# Side-chain swaps in a minibinder against a SWIM-type domain-containing protein

A tryptophan on a strand stands out in this mostly helical site, which also offers a leucine-rich helix and several charged side chains. The target is a SWIM-type domain-containing protein from an Actinomycetota bacterium, possibly just one domain of it. All structures and binding outcomes described here are computed, and none is measured.

Target sequence: MHDQFSAPTPARTSTGQDGQPESKRIPEYHLRGLGILTISAQEILESYRGGGHWLVPSGTDPSKSYEVRVGTRPDRNRCECRGWDSHRHCSHLVAASRVAKASAVCDSCGKRCWQHDLVEVQEDDGLLSWHEGDRLCRSCVRDGAWA

Starting binder, 66 residues in three helices: QSLSPEQRRKVAYLIRSFRRIREKLQGYNPRAVRAIEEALRRLERGEDITEETIRRLMRLVRILEQ

The predicted pose of the binder on its target:
Amino acid sequence: MHDQFSAPTPARTSTGQDGQPESKRIPEYHLRGLGILTISAQEILESYRGGGHWLVPSGTDPSKSYEVRVGTRPDRNRCECRGWDSHRHCSHLVAASRVAKASAVCDSCGKRCWQHDLVEVQEDDGLLSWHEGDRLCRSCVRDGAWA
Amino acid sequence: QSLSPEQRRKVAYLIRSFRRIREKLQGYNPRAVRAIEEALRRLERGEDITEETIRRLMRLVRILEQ
């Protein structure tokens, strides 16, 4: 069994020649992605399973989620939804990419955290528990503190 | 509300940002728009404004506008 092989390039059919700046015209899939983020950013963060793998709720079906891979390069991005299969962009990738960019893994415990919730170590501690530049979640900072 | 000057500045920023985001999402995401309108109502009326609430909303705005 095989999927269709032809290279799909229909994503250019909506190219506006009305002279509007690109910044004034936001694609509909992007706006839907921002909507998913508004409701579900924490859920998406908590779904992280390593390797750039996330679960993103459907914007239209509350009982459904899609597996999304956010790669280190755009050509490694993937979503299991039909929009991605057809157009190589989708709202779920927009949402997951934003969560990925706004978060990082705690260098001590490996939990994925919002970057604002991470504390950067300013200098090595004398116990070799962490090093200058490490990013630690609040739990690890508290547990590593000397009391 | 007995908010610090810093907290008041953050609340003002949040109100401006959510108004911008609401305009952007109008007509596309009714659930998201409704959530933003509830957040704006609480911010503008000063209802349940704690430091944790401000931190959570600041984080959300940063993600939405990054």

Binder helices 1 and 2 and their connecting loop lie along the target helix carrying L31, L34, G35 and T38. Binder helix 3 reaches target R98, H116, D117 and the tryptophan, W114. Each trial applies swaps to the running best, initially the starting binder. Residues belong to the binder unless marked as the target's.

## Trial 1: Q7E, K24M and I63L

In helix 1, Q7 has no lasting contact and K24 rests on target I26 and L31. I63, in helix 3, meets target L37, A102 and W114 and makes a backbone hydrogen bond to target R98. With these swaps, the binder is predicted to hold the target more firmly, and all three carry forward.

M24 lies against target S23, L31 and L34, L63 retains target W114 and the hydrogen bond, and E7 stays free. Methionine plausibly suits the target leucines better than charged lysine, though no swap is isolated here.

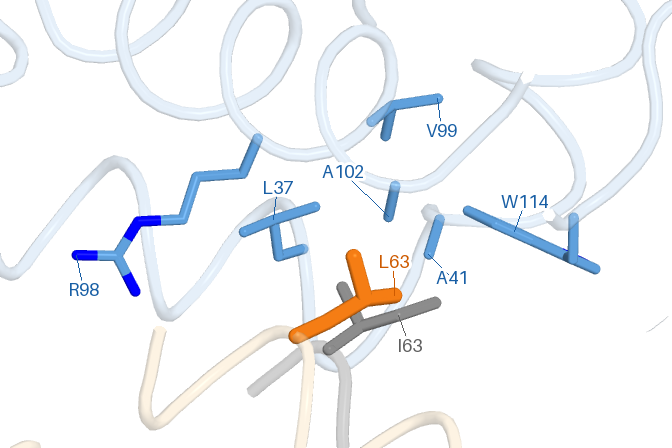
I63L beside target L37, R98, A102 and W114, with the old side chain gray, the new one orange and target residues blue. Each close-up shows one of several predicted models, with close polar atoms joined by dashes; the description keeps to bonds found in a majority of the models.

## Trial 2: M24E and Y28V

M24 touches target S23, L31 and L34, while Y28, in the following loop, leans on target E28 and L31. Relative to the running best, the pair leaves the modeled association about the same and is not kept.

E24 only grazes target L31, V28 meets target L31 and R32, and A32 gains target I39. The swaps could each be neutral, or they could cancel.

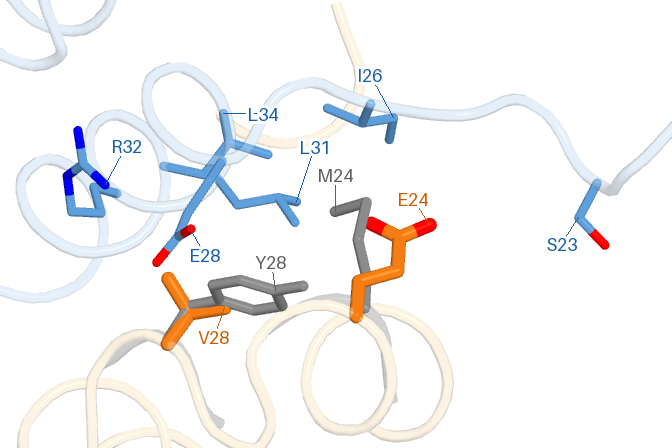
Y28V and M24E with target S23, E28, L31, R32 and L34.

## Trial 3: M24G, A35N and I36T

M24 covers target S23, L31 and L34. In helix 2, A35 brushes target I39 and I36 rests on target T38. Predicted affinity falls far below the running best.

No reliable bound arrangement emerges, so contacts cannot explain the loss. Glycine and threonine both remove nonpolar surface, and all three replacements may weaken their helices.

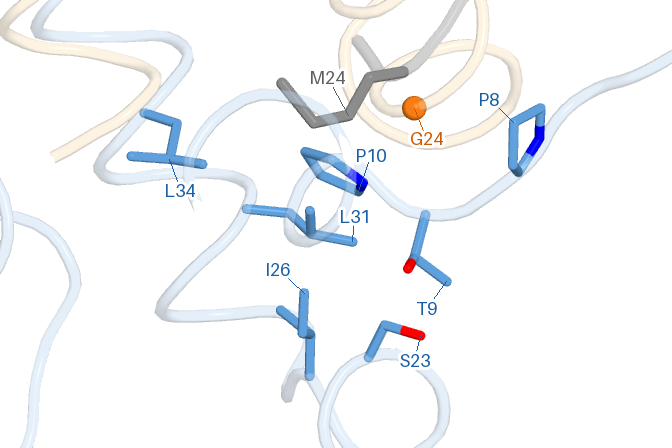
M24G near target S23, I26, L31 and L34.

## Trial 4: Y28R and Q66W

Loop residue Y28 contacts target E28 and L31, and the terminal Q66 lies against target R98. As modeled, the pair appears to impair binding severely.

The binder shifts. R28 keeps target L31 and forms a salt bridge with target E28, while W66 lands on target I26 and L34. M24 loses target L34, and L64 loses its backbone hydrogen bond to target R98. The new contacts may come at the price of a poorer overall seating.

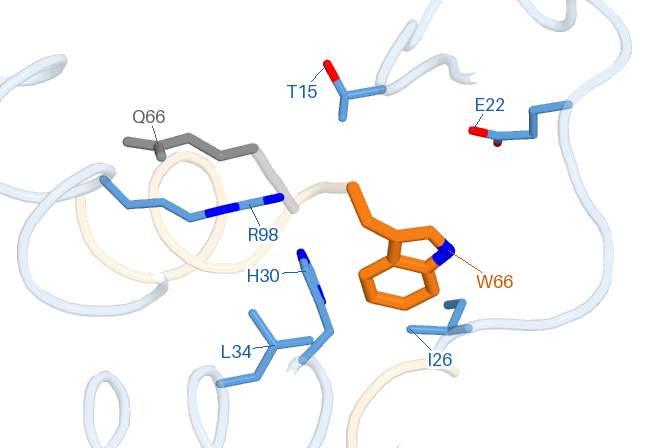
Q66W near target I26, L34 and R98, with the old binder laid onto the new pose.

## Trial 5: I36L

I36, in helix 2, sits against target T38. With I36L, the binder is expected to hold the target about as firmly, so isoleucine stays.

L36 makes the same contact, suggesting that branching matters little for a nonpolar side chain of this size here.

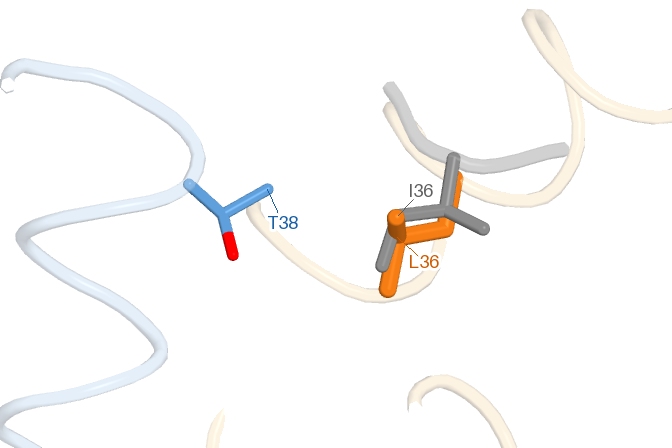
I36L beside target T38.

## Trial 6: R62S

R62, in helix 3, only skims target H116 in the running best. Relative to that design, R62S scarcely alters the predicted association and is not adopted.

S62 has no persistent contact. The arginine's length and charge apparently contribute little.

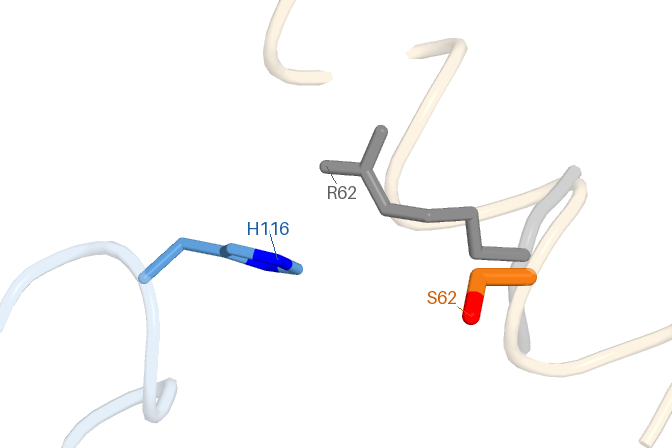
R62S beside target H116.

## Trial 7: A32L and R55F

A32, in helix 2, nestles against target G35 and T38, while R55, in helix 3, just reaches target D117. Computed affinity is greatly diminished versus the running best.

The binder cannot be placed with confidence. Alanine opposite glycine lets helices approach closely, and leucine may wedge them apart, although losing the charge near target D117 could also matter.

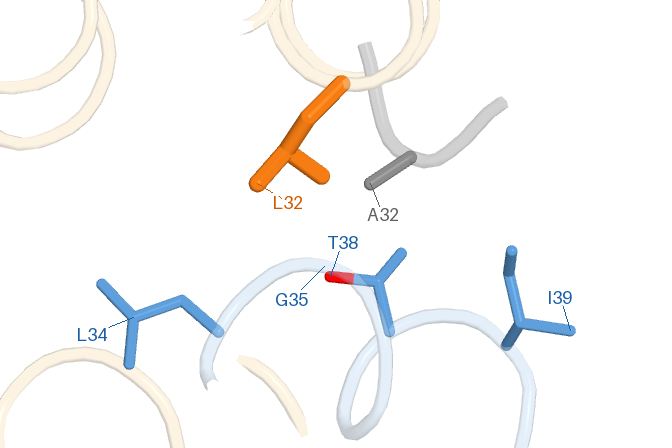
A32L among target L34, G35, T38 and I39.

## Trial 8: L63R

L63, in helix 3, rests on target W114 and makes a backbone hydrogen bond to target R98. Modeled alone, L63R appears to impair binding drastically.

No dependable pose remains, and the loss belongs to this one swap. A long, charged side chain probably cannot settle into the largely nonpolar surroundings of target W114.

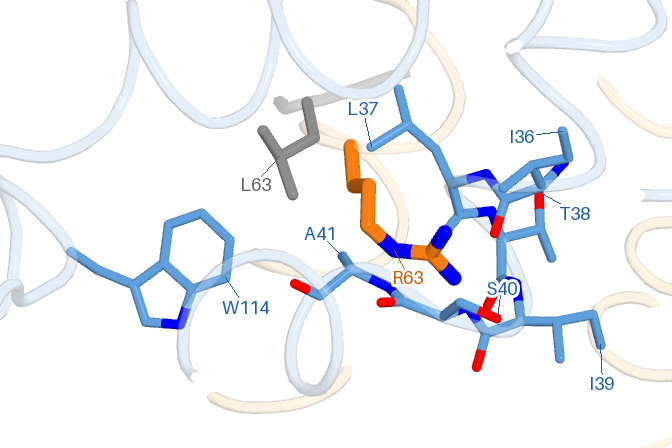
L63R laid onto the earlier design's pose, near target L37, T38, A41 and W114.

## Trial 9: R31Y and A35P

Both helix 2 residues face target I39, R31 lying against it and A35 hardly reaching it. With these swaps, the binder is predicted to hold the target far less firmly.

Y31 only brushes target I39. P35 and L64 pick up target T38, A32 trades its packing there for a backbone hydrogen bond, and N29 loses target G35. Proline may distort the helix, but its effect cannot be separated from the tyrosine's.

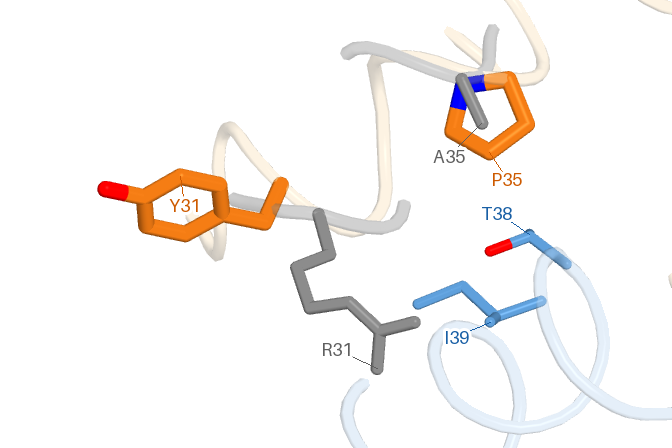
A35P and R31Y beside target T38 and I39.

## Trial 10: L25Q, N29R and R31L

L25 in helix 1 touches target L31, N29 in the loop covers target G35, and R31 in helix 2 meets target I39. Relative to the running best, these swaps greatly weaken the computed association.

There is no trustworthy pose to inspect. Polar glutamine against a target leucine and bulky arginine against the target glycine are both plausible causes.

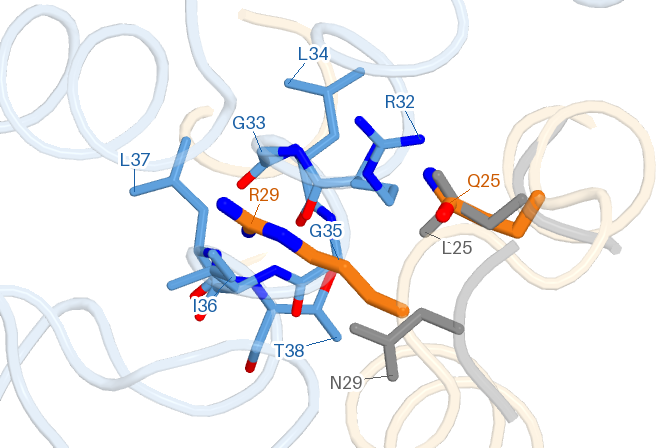
N29R and L25Q laid onto the earlier design's pose, near target R32, L34, G35 and T38.

## Trial 11: E23N, R62K and L64F

E23, in helix 1, has no regular partner. In helix 3, R62 skims target H116, while L64 contacts target L34 and L37 and makes a backbone hydrogen bond to target R98. Predicted affinity drops steeply from the running best.

N23 and K62 behave like their predecessors. F64 keeps target L34 and the hydrogen bond but exchanges target L37 for T38. M24 loses target L34, and Q66 gains target K101. The rigid ring may fit the target leucines less well than leucine does.

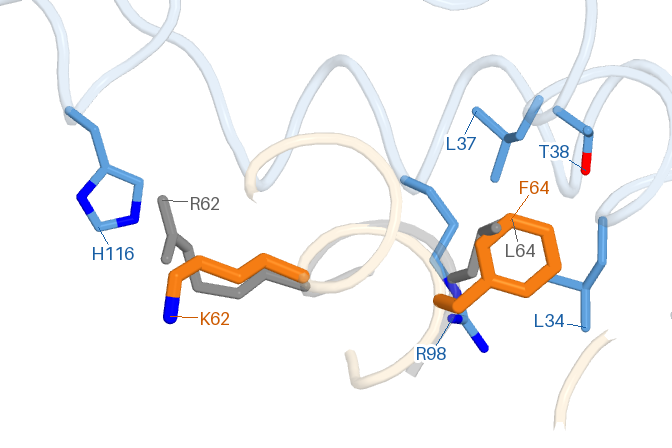
L64F and R62K with target L34, L37, T38, R98 and H116.

## Trial 12: E23I and L25Q

In helix 1, E23 makes no stable contact and L25 leans on target L31. The modeled pair appears to impair binding heavily.

The binder's placement is uncertain. L25Q also features in the large loss of trial 10, which suggests that position 25 needs a nonpolar side chain, although neither trial isolates it.

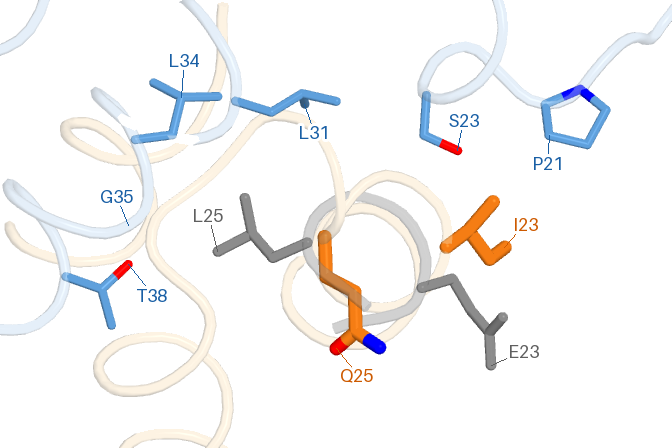
L25Q and E23I laid onto the earlier design's pose, near target L31, L34, G35 and T38.

## Trial 13: E23S, I36S and R62L

These swaps span all three helices: E23 lacks a steady partner, I36 rests on target T38, and R62 grazes target H116. With them, the binder is expected to hold the target much less firmly.

S23 and L62 make no lasting contact, and S36 hardly reaches target T38. L25 gains target G35 and A32 gains target I39, without rescuing the design. Lost packing at position 36 is the likeliest cause.

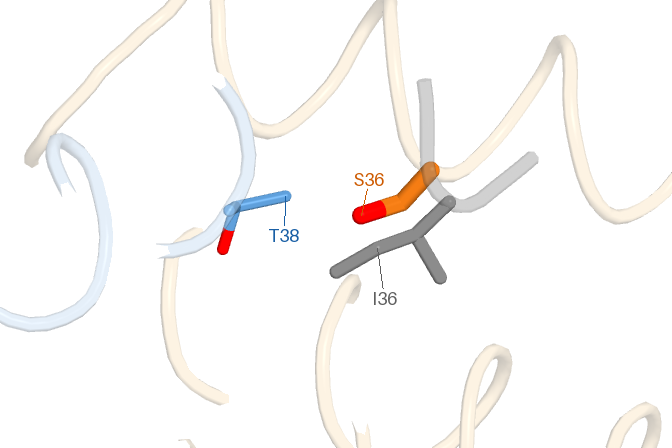
I36S beside target T38.

## Trial 14: E23S

E23, in helix 1 and without a steady contact, now changes alone. Relative to the running best, E23S leaves the predicted association essentially unaltered and is not kept.

S23 is equally unengaged. Since position 62 also tolerates serine, suspicion for trial 13 falls more heavily on I36S, though R62L is not tested alone.

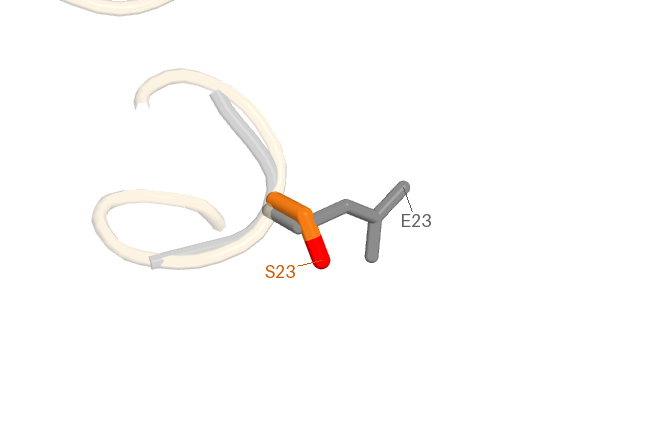
E23S, with no target residue near enough to draw.

## Trial 15: M24E, P30E and L63I

M24 contacts target S23, L31 and L34, and P30, in helix 2, has no steady partner. L63 touches target W114 and hydrogen-bonds to target R98. Computed affinity is diminished versus the running best.

The binder shifts, with E24 only skimming target I26 and L31 and E30 remaining free. I63 keeps its predecessor's contacts and adds packing against target L37, R98 and A102. Those additions do not ensure a gain, perhaps because glutamate suits the nonpolar patch at position 24 poorly.

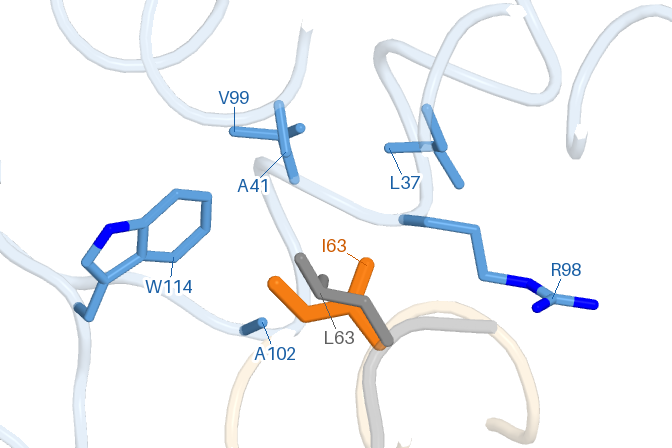
L63I among target L37, R98, A102 and W114.

## Trial 16: Y28V

Y28 lies in the loop against target E28 and L31. Modeled on its own, Y28V appears to enhance binding, and it joins the running best.

V28 meets target L31 and R32, and A32 gains target I39, although M24 loses target L34. The smaller side chain may let helix 2 settle more snugly. Trial 2 differs from this design only by M24E, so that swap evidently cancels the valine's benefit.

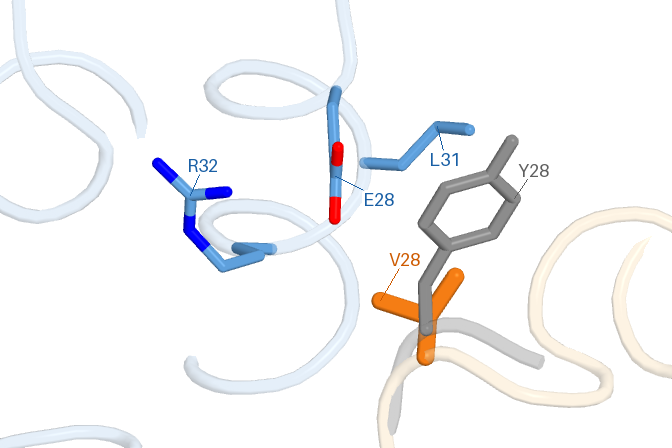
Y28V beside target E28, L31 and R32.

## Trial 17: A32Q and Q66A

A32 now fits against target G35, T38 and I39, and the terminal Q66 touches target R98. With these swaps, the binder is predicted to hold the target far less firmly.

No convincing pose results. As with leucine in trial 7, a larger residue at position 32 may crowd the target helix, though trimming Q66 could contribute.

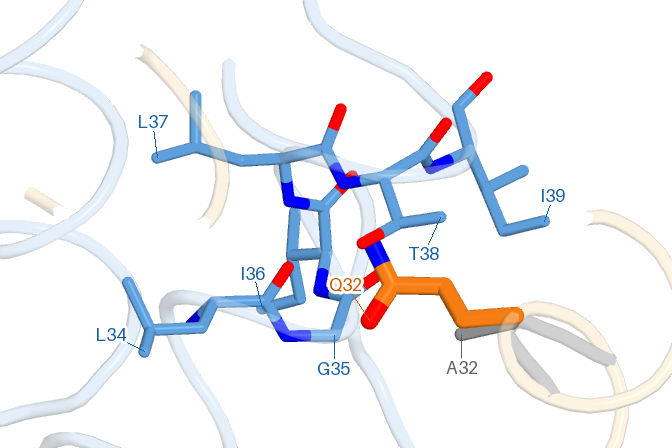
A32Q laid onto the earlier design's pose, near target G35, T38 and I39.

## Trial 18: R59I and R62Y

In helix 3, R59 lies on target W114 and forms a salt bridge with target D117, while R62 now hydrogen-bonds to target H116. Relative to the running best, the pair strengthens the predicted association, and both swaps carry forward.

I59 covers target W114 and H116, and Y62 reaches target A102. R55 takes over the salt bridge to target D117, and M24 regains target L34. The pair probably adds nonpolar packing without sacrificing the charge pairing, but neither swap can be credited separately.

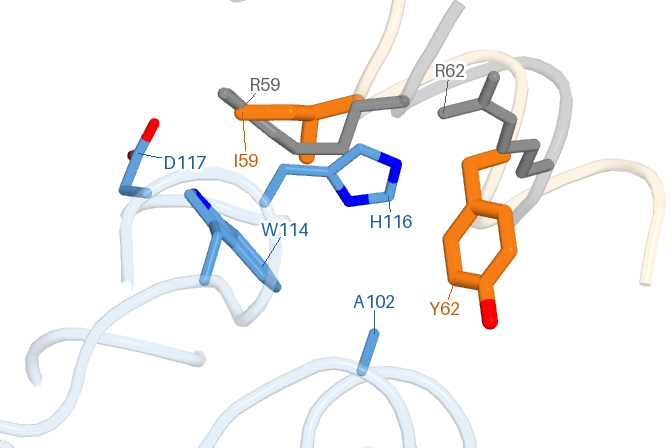
R59I and R62Y with target A102, W114, H116 and D117.

## Trial 19: L25T, R55K and L63F

L25 rests on target L31 and L34. R55 pairs with target D117, close to the like charge of target R138, and L63 contacts target W114 and R98, hydrogen-bonding to the latter. Predicted affinity sinks far below the running best.

Without a reliable pose, the cause stays open. Threonine offers less nonpolar surface, lysine may pair differently, and phenylalanine may be too bulky.

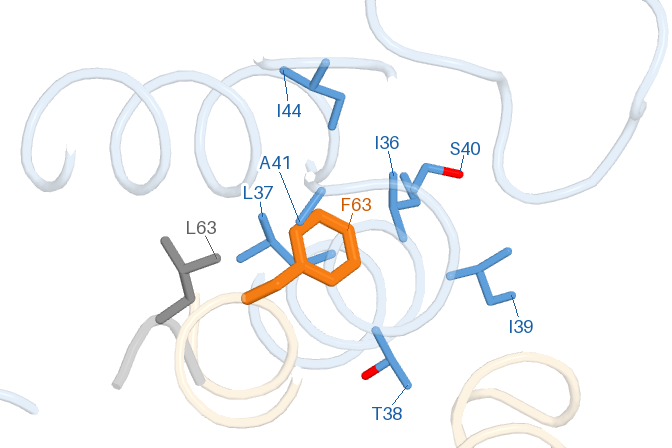
L63F laid onto the earlier design's pose, near target L37, T38, A41 and I44.

## What this target wants from a binder

The overall best is the design from trial 18, carrying Q7E, K24M, Y28V, R59I, R62Y and I63L. It is predicted to bind far better than the start, with a confidently modeled interface.

Final sequence: QSLSPEERRKVAYLIRSFRRIREMLQGVNPRAVRAIEEALRRLERGEDITEETIRRLMILVYLLEQ

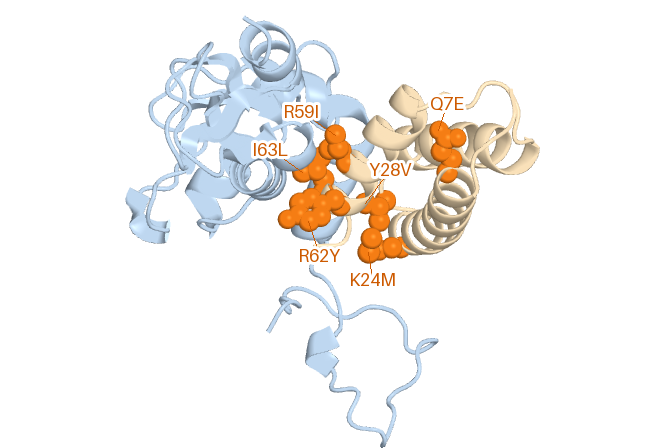
The final complex, with the target pale blue, the binder pale orange and side chains that differ from the start as orange spheres.

Around target L31 and L34, the predictions favor nonpolar side chains: methionine at binder position 24, leucine at 25 and compact valine at 28. Opposite target G35 they favor keeping N29 and the small A32, with R31 on target I39 and isoleucine or leucine at 36 on target T38.

In helix 3, they favor I59 and L63 against target W114, Y62 against target A102, and L64 against target L34 and L37. The favored polar links are backbone hydrogen bonds from positions 63 and 64 to target R98, and a salt bridge to target D117, supplied by R55.

The clearest things to avoid are arginine at 63 and glutamate at 24. Less certainly, because the swaps come in groups, the predictions also disfavor polar residues at 25 and 36, larger residues at 32, aromatic rings at 63 and 64, and glycine or proline introduced into the contacting helices.